The target was a DUF1508 domain-containing protein from Alphaproteobacteria.

Target sequence (residues written without a prefix): MDKLYYERRDYSVVVKNRAPPPKAWRWEIYRAGNANPIKQSPIYFDTTAAARRAGKDALKMLLNKLFA

Starting antibody Fv (heavy chain H: and light chain L:, each numbered sequentially): VH: QVQLVQSGAEVKKPGSSVKVSCKASGGSLNDFGIGWVRQAPGQGLEWVGSVILFLGLENYARKFQGRVTITADKSSNIAYMELTSLRFEDTAVYYCARIILLYILANIPDWDFELDVWGQGTTVTVSS VL: QSALTQPPSASGSPGQSVTISCTGTYNNIGGDAEVSWYQQHAGKVPKLMIFEDNKRPSGVPDRFSGSKSGNTASLTVSGLQAEDEADYYCSSEDSSNEPNVFGGGTKLTVL

A model of the two together, with the target as the first chain:
């Protein structure tokens, strides 16, 4: 696996329950080895699926900015 | 390169416990997850569970819940899998492997990951 | 029962192509889940061959290719060689059952 592959794998999206229903979920982006998120969604989501989709898009944007 | 070296073979009696170790080198266990996969003689691969230390997350296959504990020690760079109340059908080779993650649902076992580096395996034989 | 179904065996002659299927459900392959493939030679540890449905790690020959359509993932081995004789396992997350599931495995025999 090349160096760019490993650099992109340093970042993960995690969906967390951070508020009561109905908008209970947010995405957070973590860097490997750091227990605190480096980025988080500005809004909360009704479902884990909606948060995951938005988080995946946010991670793609972050990686493009860092490694493009 | 990250390498994973496991503890040696174990022979155990039914009802006892086993604790298998997995030492990482070439990288820190705080930077990646460790998954555990077993393979009974002549059988396929079976997920046991995992730990991701820097996120404080762990998961276990339903079949092993209540009997397995997976931990990691950042200072020694060693991960552990302990399986209790051993049965004859727990006889298997137990592998640790590095988890590379991109997408996780926290507190839910819904993780997109691959296992790219594998330990050599630890044979556990449960025999009376 | 594994949530991912593979044929128990497959075979081909040197130089031919063989495709191994892995069929799941909308909770795994048919949904958002990405598929990985592992090769295991007899008496050896498994080796990652395909990740993210169709990508190869460095050092894996390009005659190994992956694809996915609907609930089914496929591993194709072209230009079959004797050293390709091994067990092959697919894996995916499963949102209804397990954080990761393996297919039952396919024994590939090179004739």
């Amino acid at each position: 696996m090349d160096k760019l592959y490993y650099e992109r794998r340093d970042y993960s999206v995690v969906v967390k329950n951070r508020a009561p229903p109905p908008k209970a979920w947010r995405w957070e982006i973590y860097r490997a080895g750091n227990a605190n998120p480096i980025k988080q969604s500005p809004i909360y989501f009704d479902t884990t699926a909606a948060a995951r989709r938005a988080g995946k898009d946010a991670l793609k944007m972050l990686l493009n900015k860092l490694f493009a | 390169q990250v390498q994973l070296v496991q503890s040696g073979a174990e022979v155990k009696k039914p009802g006892s416990s086993v604790k298998v170790s997995c030492k990482a080198s070439g990288g820190s266990l705080n930077d990646f997850g460790i998954g555990w996969v077993r393979q009974a003689p002549g059988q396929g691969l079976e997920w046991v569970g995992s730990v991701i230390l820097f996120l404080g997350l762990e998961n276990y296959a339903r079949k092993f819940q209540g009997r397995v504990t997976i931990t990691a020690d950042k200072s020694s760079n060693i991960a552990y899998m302990e399986l209790t109340s051993l049965r004859f059908e727990d006889t298997a080779v137990y592998y640790c492997a590095r988890i590379i993650l991109l997408y996780i649902l926290a507190n839910i076992p819904d993780w997109d990951f691959e296992l790219d580096v594998w330990g050599q395996g630890t044979t556990v034989t449960v025999s009376s | 029962q594994s949530a991912l179904t593979q044929p128990p065996s497959a075979s081909g002659s040197p130089g031919q192509s063989v495709t191994i299927s892995c069929t799941g459900t909308y909770n795994n392959i048919g949904g958002d889940a990405e598929v990985s493939w592992y090769q295991q030679h007899a008496g050896k540890v498994p080796k990652l061959m395909i990740f993210e449905d169709n990508k190869r790690p460095s050092g894996v020959p390009d005659r190994f290719s992956g694809s996915k359509s609907g609930n089914t993932a496929s591993l194709t081995v072209s230009g079959l060689q004797a050293e390709d004789e091994a067990d092959y396992y697919c894996s995916s997350e499963d949102s209804s059952n397990e954080p990761n599931v393996f297919g039952g495995g396919t024994k590939l025999t090179v004739l």

All structures and all shifts in binding described here were computed predictions, and none was checked by experiment.

## Candidate 1

H:Y103->F/H:L105->D/L:D32->R came out level with the starting design in the prediction, so the start remained the running best. The substitutions removed a hydroxyl and added an acid in CDR-H3, and reversed a charge in CDR-L1. Neither design could be placed reliably on the target, so contacts offered no explanation.

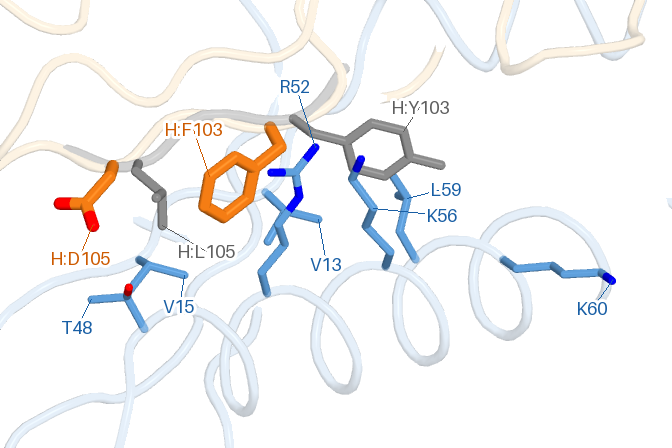
H:Y103->F/H:L105->D near target V13, V15, R52 and K56, with old side chains gray, new ones orange and target residues blue. Each close-up shows one of several predicted models, with close polar atoms joined by dashes; the discussion ignores those that don't recur across predictions.

## Candidate 2

H:F54->S/H:L55->I/H:D110->I was predicted to bind more weakly than the start and was dropped. CDR-H2 lost an aromatic ring and had its neighboring leucine reshaped, while CDR-H3 lost an acid. The binding geometry was still uncertain, and the loss could not be traced to any one substitution.

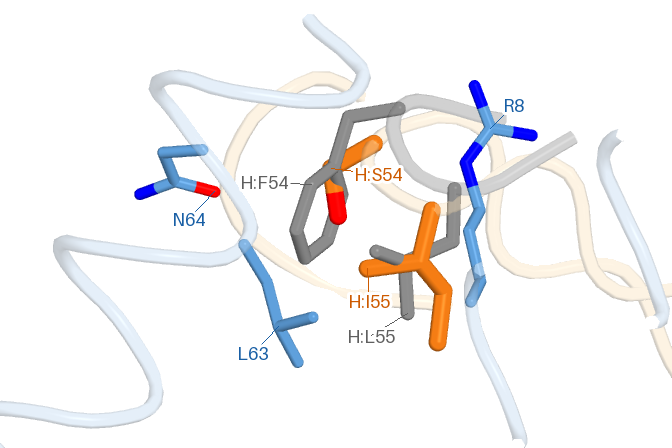
H:F54->S/H:L55->I near target R8, L63 and N64, with the old binder laid onto the new pose.

## Candidate 3

H:D31->K/H:F54->Y came out ahead in the prediction and became the running best. The complex now had a well-defined arrangement. H:Y54 in CDR-H2 rested against the target loop at A32 and G33, which H:K31 in CDR-H1 only grazed. Such small residues leave their backbone exposed, plausibly offering a good seat for a flat ring, although the two substitutions were not tested separately.

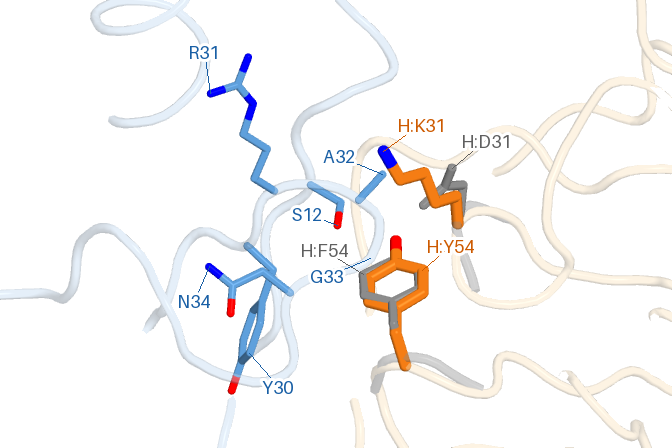
H:D31->K/H:F54->Y beside the target stretch from Y30 to N34.

## Candidate 4

With H:D110->E/L:F51->S/L:E93->Q, predicted binding was essentially unchanged, and the running best stayed. H:D110 and L:E93 had both formed salt bridges with target R52, and neither replacement did. The framework residue L:F51 had lain against target Y5 and R9, which serine hardly reached. These lost contacts did not account for the level result.

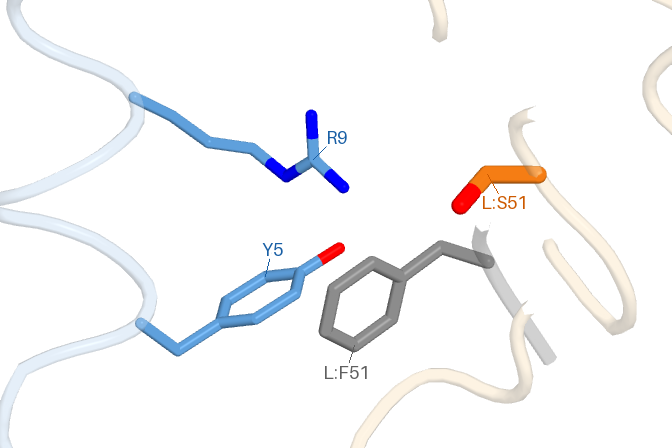
L:F51->S beside target Y5 and R9.

## Candidate 5

H:Y54->S/H:L55->F fell behind in the prediction and was set aside. In the running best, H:Y54 covered target A32 and G33, while H:L55 nestled against V14 and Y30. The candidate had no dependable placement. Serine may have offered too little surface, or phenylalanine may have fitted poorly in the space that leucine filled.

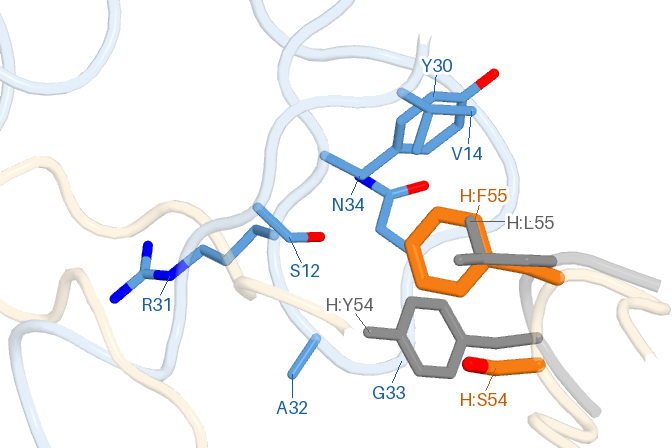
H:Y54->S/H:L55->F laid onto the earlier pose, near target V14, Y30, A32 and G33.

## Candidate 6

H:I104->V/H:N107->E was predicted to bind more tightly, and both CDR-H3 substitutions were carried forward. H:V104 kept the backbone hydrogen bonds to target V13 and V15, though it lost the isoleucine's packing against V14. Strand pairing of this kind uses main-chain atoms, and valine, like isoleucine, favors an extended backbone. H:E107 settled against target W25, which the asparagine had only brushed, and this closer fit may have contributed.

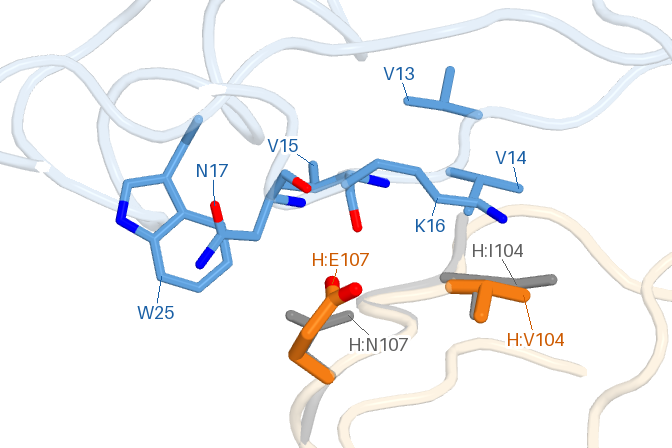
H:I104->V/H:N107->E along target V13 to N17 and W25.

## Candidate 7

H:R98->E/H:L101->F came out far behind in the prediction and was discarded. H:E98 exchanged a hydrogen bond to target Y6 for a salt bridge with R9. H:F101 pressed against the helix at Y5 and R8, whereas leucine had sat lightly by R9, Y11 and S12.

Other contacts appeared, but H:N30 lost its hydrogen bond to target G33, H:L102 left R9, and H:E107 left W25. Such scattered changes suggested that the binder had shifted, at a cost the new contacts did not repay.

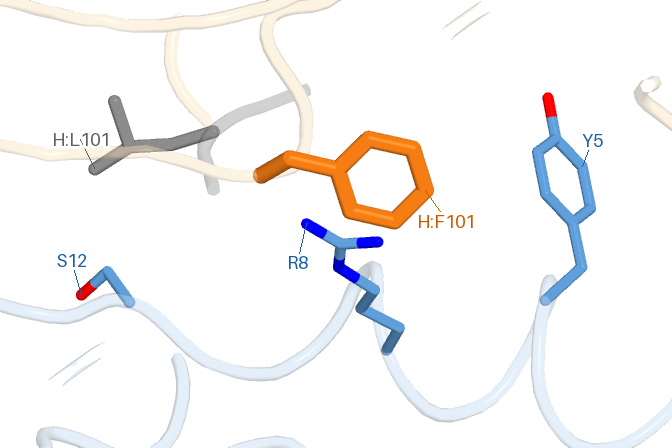
H:L101->F among target Y5, R8 and S12.

## Candidate 8

H:D112->E/L:E93->Q moved ahead in the prediction and became the running best. H:D112 had made no lasting target contact, but glutamate, one methylene longer, formed salt bridges with both R52 and K56 on a target helix. L:Q93 in CDR-L3 gave up a bridge to R52, and some CDR-H3 packing rearranged. The longer reach toward two positive charges was a likely source of the gain, though it was not tested alone.

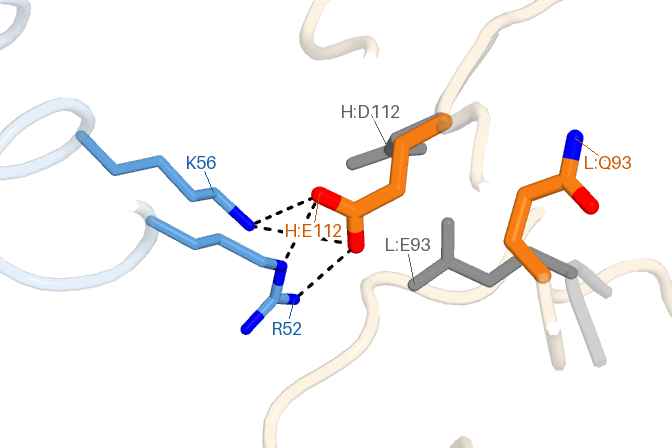
H:D112->E/L:E93->Q with target R52 and K56.

## Candidate 9

H:Y54->K/H:E112->F was predicted to bind much more weakly and was not kept. It removed both the ring lying on target A32 and G33 and the acid bridging R52 and K56. The binder could no longer be positioned with confidence, perhaps because two separate anchors had gone at once.

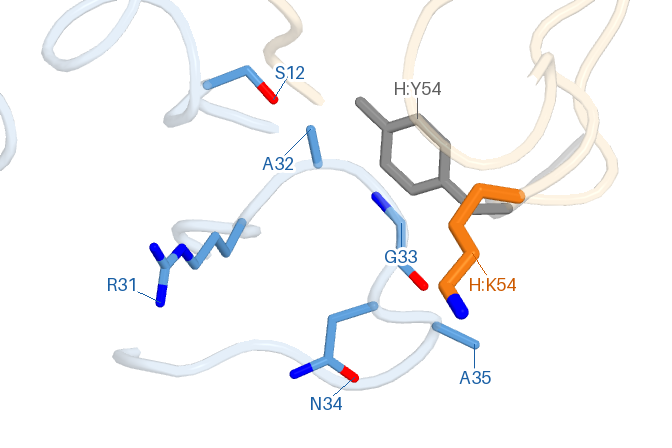
H:Y54->K laid onto the earlier pose, beside target R31 to A35.

## Candidate 10

H:D116->W/L:D32->Q came out behind in the prediction, leaving the running best in place. Tryptophan preserved the aspartate's hydrogen bond and packing with target Y6. L:Q32 turned glancing contacts into hydrogen bonds with A49, R53 and K56 and packing against R52 and R53, while L:E52 lost its contact with R9. The added contacts did not explain the decline, but removing two acids near a positively charged surface might have.

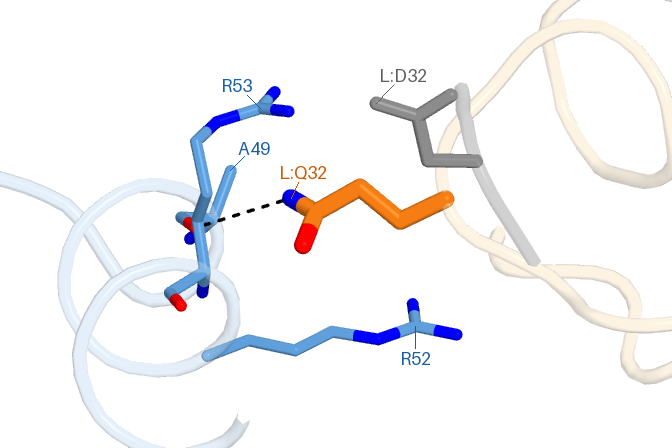
L:D32->Q beside target A49, R52 and R53.

## Candidate 11

For H:Y103->A/H:L105->V/L:A33->Y the prediction was tighter binding, and all three substitutions were retained. H:Y103 had touched target V13, V15 and R52, whereas alanine sat against R52 and K56. H:V105 held on to V15 and T48 but let go of W25. In CDR-L1, L:Y33 leaned on R52, which alanine had scarcely reached. Smaller side chains may have seated CDR-H3 better between strand and helix while the new ring supported the arginine.

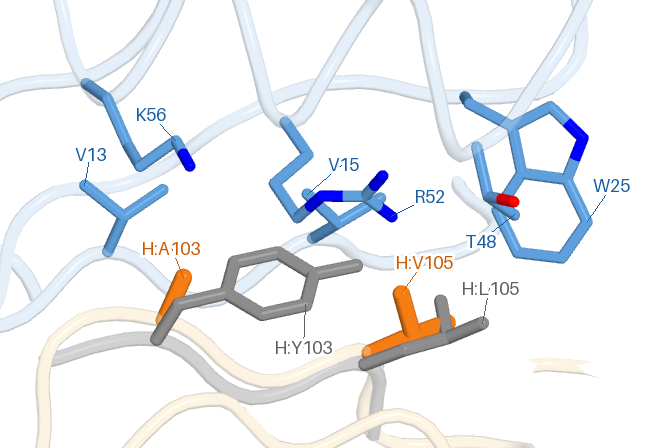
H:Y103->A/H:L105->V among target V13, V15, W25, T48, R52 and K56.

## Candidate 12

L:Y33->N/L:R56->M made no clear difference to predicted binding and was not adopted. L:N33 replaced ring packing against target R52 with a hydrogen bond, possibly an even trade. L:R56 in CDR-L2 had only skimmed target M1, so little was lost when methionine made no stable contact.

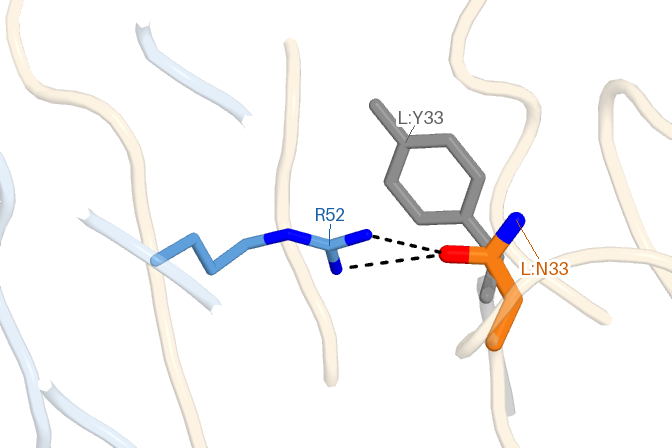
L:Y33->N next to target R52.

## Candidate 13

H:L55->R/H:L102->F finished far behind the running best in the prediction and was rejected. H:R55 still touched target Y30 but no longer V14, putting a charge where a hydrophobic contact had been. H:F102 kept its backbone pairing with V13, yet its side chain lay against R8 instead of K56. Contacts with G33, S12 and K16 also disappeared, suggesting that one or both larger residues disturbed the fit along the strand.

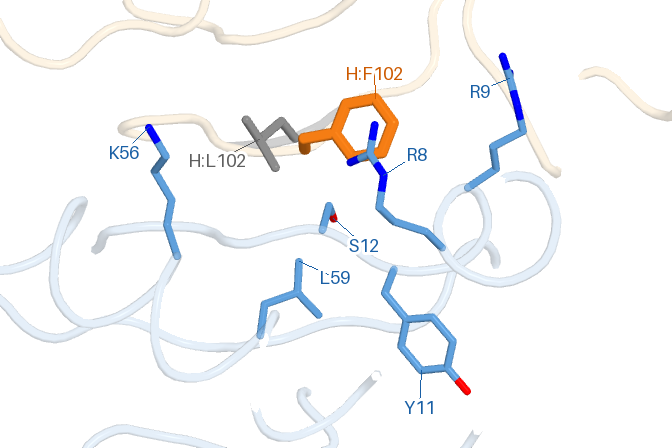
H:L102->F among target R8, R9, S12, K56 and L59.

## Candidate 14

H:A103->G/H:E114->Y was predicted to bind far more weakly, so the running best stood. Glycine lost the alanine's packing against target R52 and K56, and neighboring H:L102 also came away from K56. Position H:114 made only slight contact with Y5 before and after. Losing the methyl group may have left a gap and loosened the loop, although the missing acid could also have mattered.

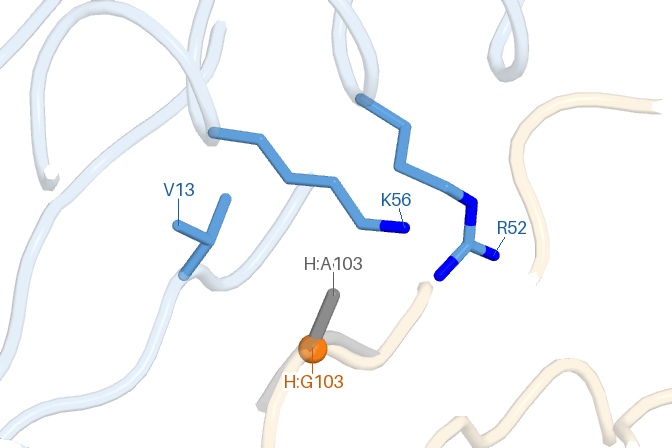
H:A103->G with target V13, R52 and K56.

## Candidate 15

H:I52->V/H:A106->E came out ahead in the prediction and took over as the running best. H:E106 preserved the backbone pairing with target V15 and the packing against K16, and added a salt bridge with R18. H:L101 gained a backbone hydrogen bond to S12, while H:E107 lost its contacts with K16 and N17. Neither residue at H:52 steadily touched the target, making the new charge pair the more plausible cause.

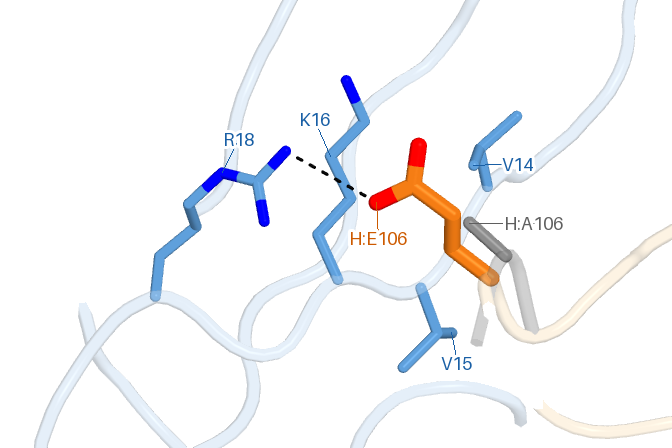
H:A106->E beside target V14, V15, K16 and R18.

## Candidate 16

With H:L101->R/H:I108->D, predicted binding was much weaker, and the candidate was dropped. H:R101 lost the hydrogen bond and packing with target S12 and only grazed R9, a like charge. H:D108 gave up the isoleucine's contact with W25. H:E106 also switched from R18 to K16, and packing against R52 and K56 thinned. Charged side chains seemed poorly suited to at least one of these hydrophobic positions.

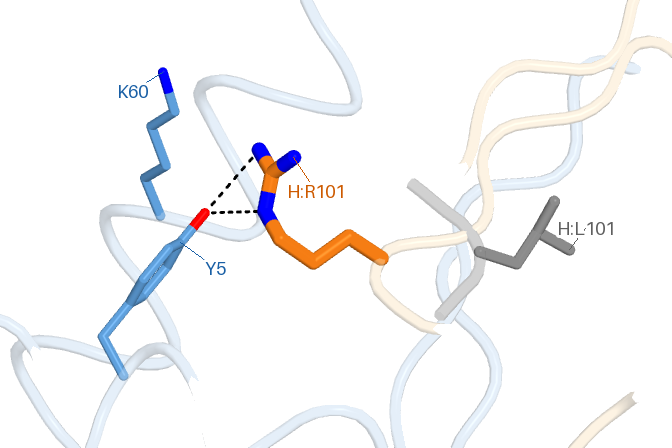
H:L101->R near target Y5 and K60, with the old binder laid onto the new pose.

## Candidate 17

H:I100->Q/H:L101->H landed far behind in the prediction and was not carried forward. H:Q100 lay against target R9, as isoleucine had. H:H101, however, left S12 for R9 and the backbone of Y5. Both H:E114 and L:E52 lost salt bridges with R8, and H:L102 lost K56. As with phenylalanine and arginine, the replacement at H:101 came with wider rearrangement, hinting that leucine's shape helped seat the loop.

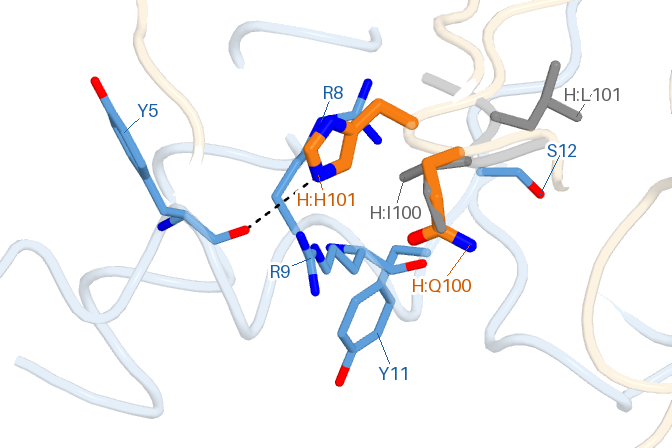
H:I100->Q/H:L101->H among target Y5, R8, R9, Y11 and S12.

## Candidate 18

H:I100->V/L:Q93->S was roughly tied with the running best in the prediction and did not replace it. Valine maintained the contact with target R9 despite being one carbon smaller, and neither residue at L:93 engaged the target consistently. Both positions appeared to tolerate modest trimming.

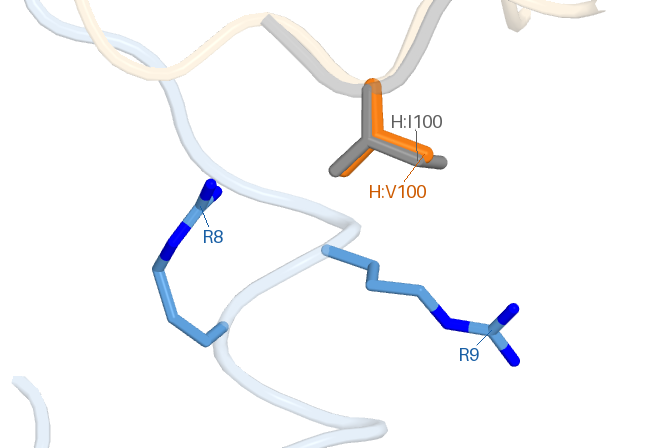
H:I100->V beside target R8 and R9.

## The final design

Candidate 15 was the best overall and was predicted to bind far more tightly than the start. It carried H:D31->K/H:I52->V/H:F54->Y/H:Y103->A/H:I104->V/H:L105->V/H:A106->E/H:N107->E/H:D112->E and L:A33->Y/L:E93->Q.

Final sequence: VH: QVQLVQSGAEVKKPGSSVKVSCKASGGSLNKFGIGWVRQAPGQGLEWVGSVVLYLGLENYARKFQGRVTITADKSSNIAYMELTSLRFEDTAVYYCARIILLAVVEEIPDWEFELDVWGQGTTVTVSS VL: QSALTQPPSASGSPGQSVTISCTGTYNNIGGDYEVSWYQQHAGKVPKLMIFEDNKRPSGVPDRFSGSKSGNTASLTVSGLQAEDEADYYCSSQDSSNEPNVFGGGTKLTVL

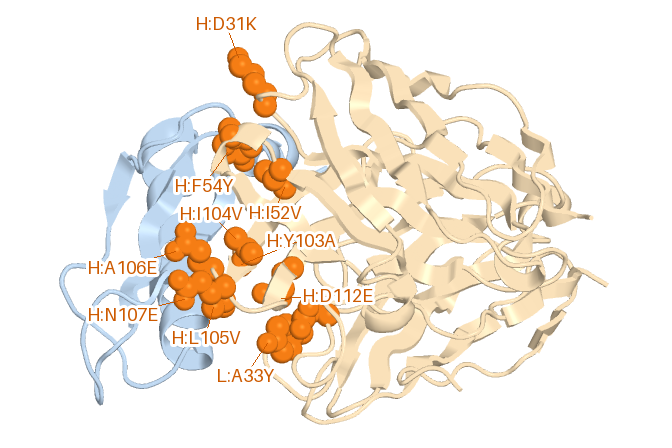
The whole final complex, with the target pale blue, the binder pale orange and side chains that differ from the start as orange spheres.

## What this target wanted from a binder

The predictions favored a CDR-H3 that paired with the target strand at V13 and V15 through the backbones of H:102, H:104 and H:106. Aliphatic side chains suited this stretch: leucine at H:101 and H:102, alanine at H:103, valine at H:104 and H:105, and isoleucine at H:108 against W25.

Around that core, they favored acids able to reach the target's basic residues. H:E106 met R18, H:D110 met R52, H:E112 met R52 and K56, and H:E114 and H:D116 met R8 and R9, respectively. L:D32, L:E34 and L:E52 added bridges to R53, K56 and R8. In CDR-H2, they favored tyrosine at H:54 over A32 and G33, and leucine at H:55 against V14 and Y30.

The changes to avoid, on these predictions, were replacing H:L101 or H:L55, removing the ring at H:54, enlarging H:102, putting glycine at H:103, charging H:108, and trading interface acids for bulky uncharged residues. Each was tried alongside another substitution, so individual blame remained an inference. Extra contacts alone were a poor guide, particularly when established ones were lost elsewhere.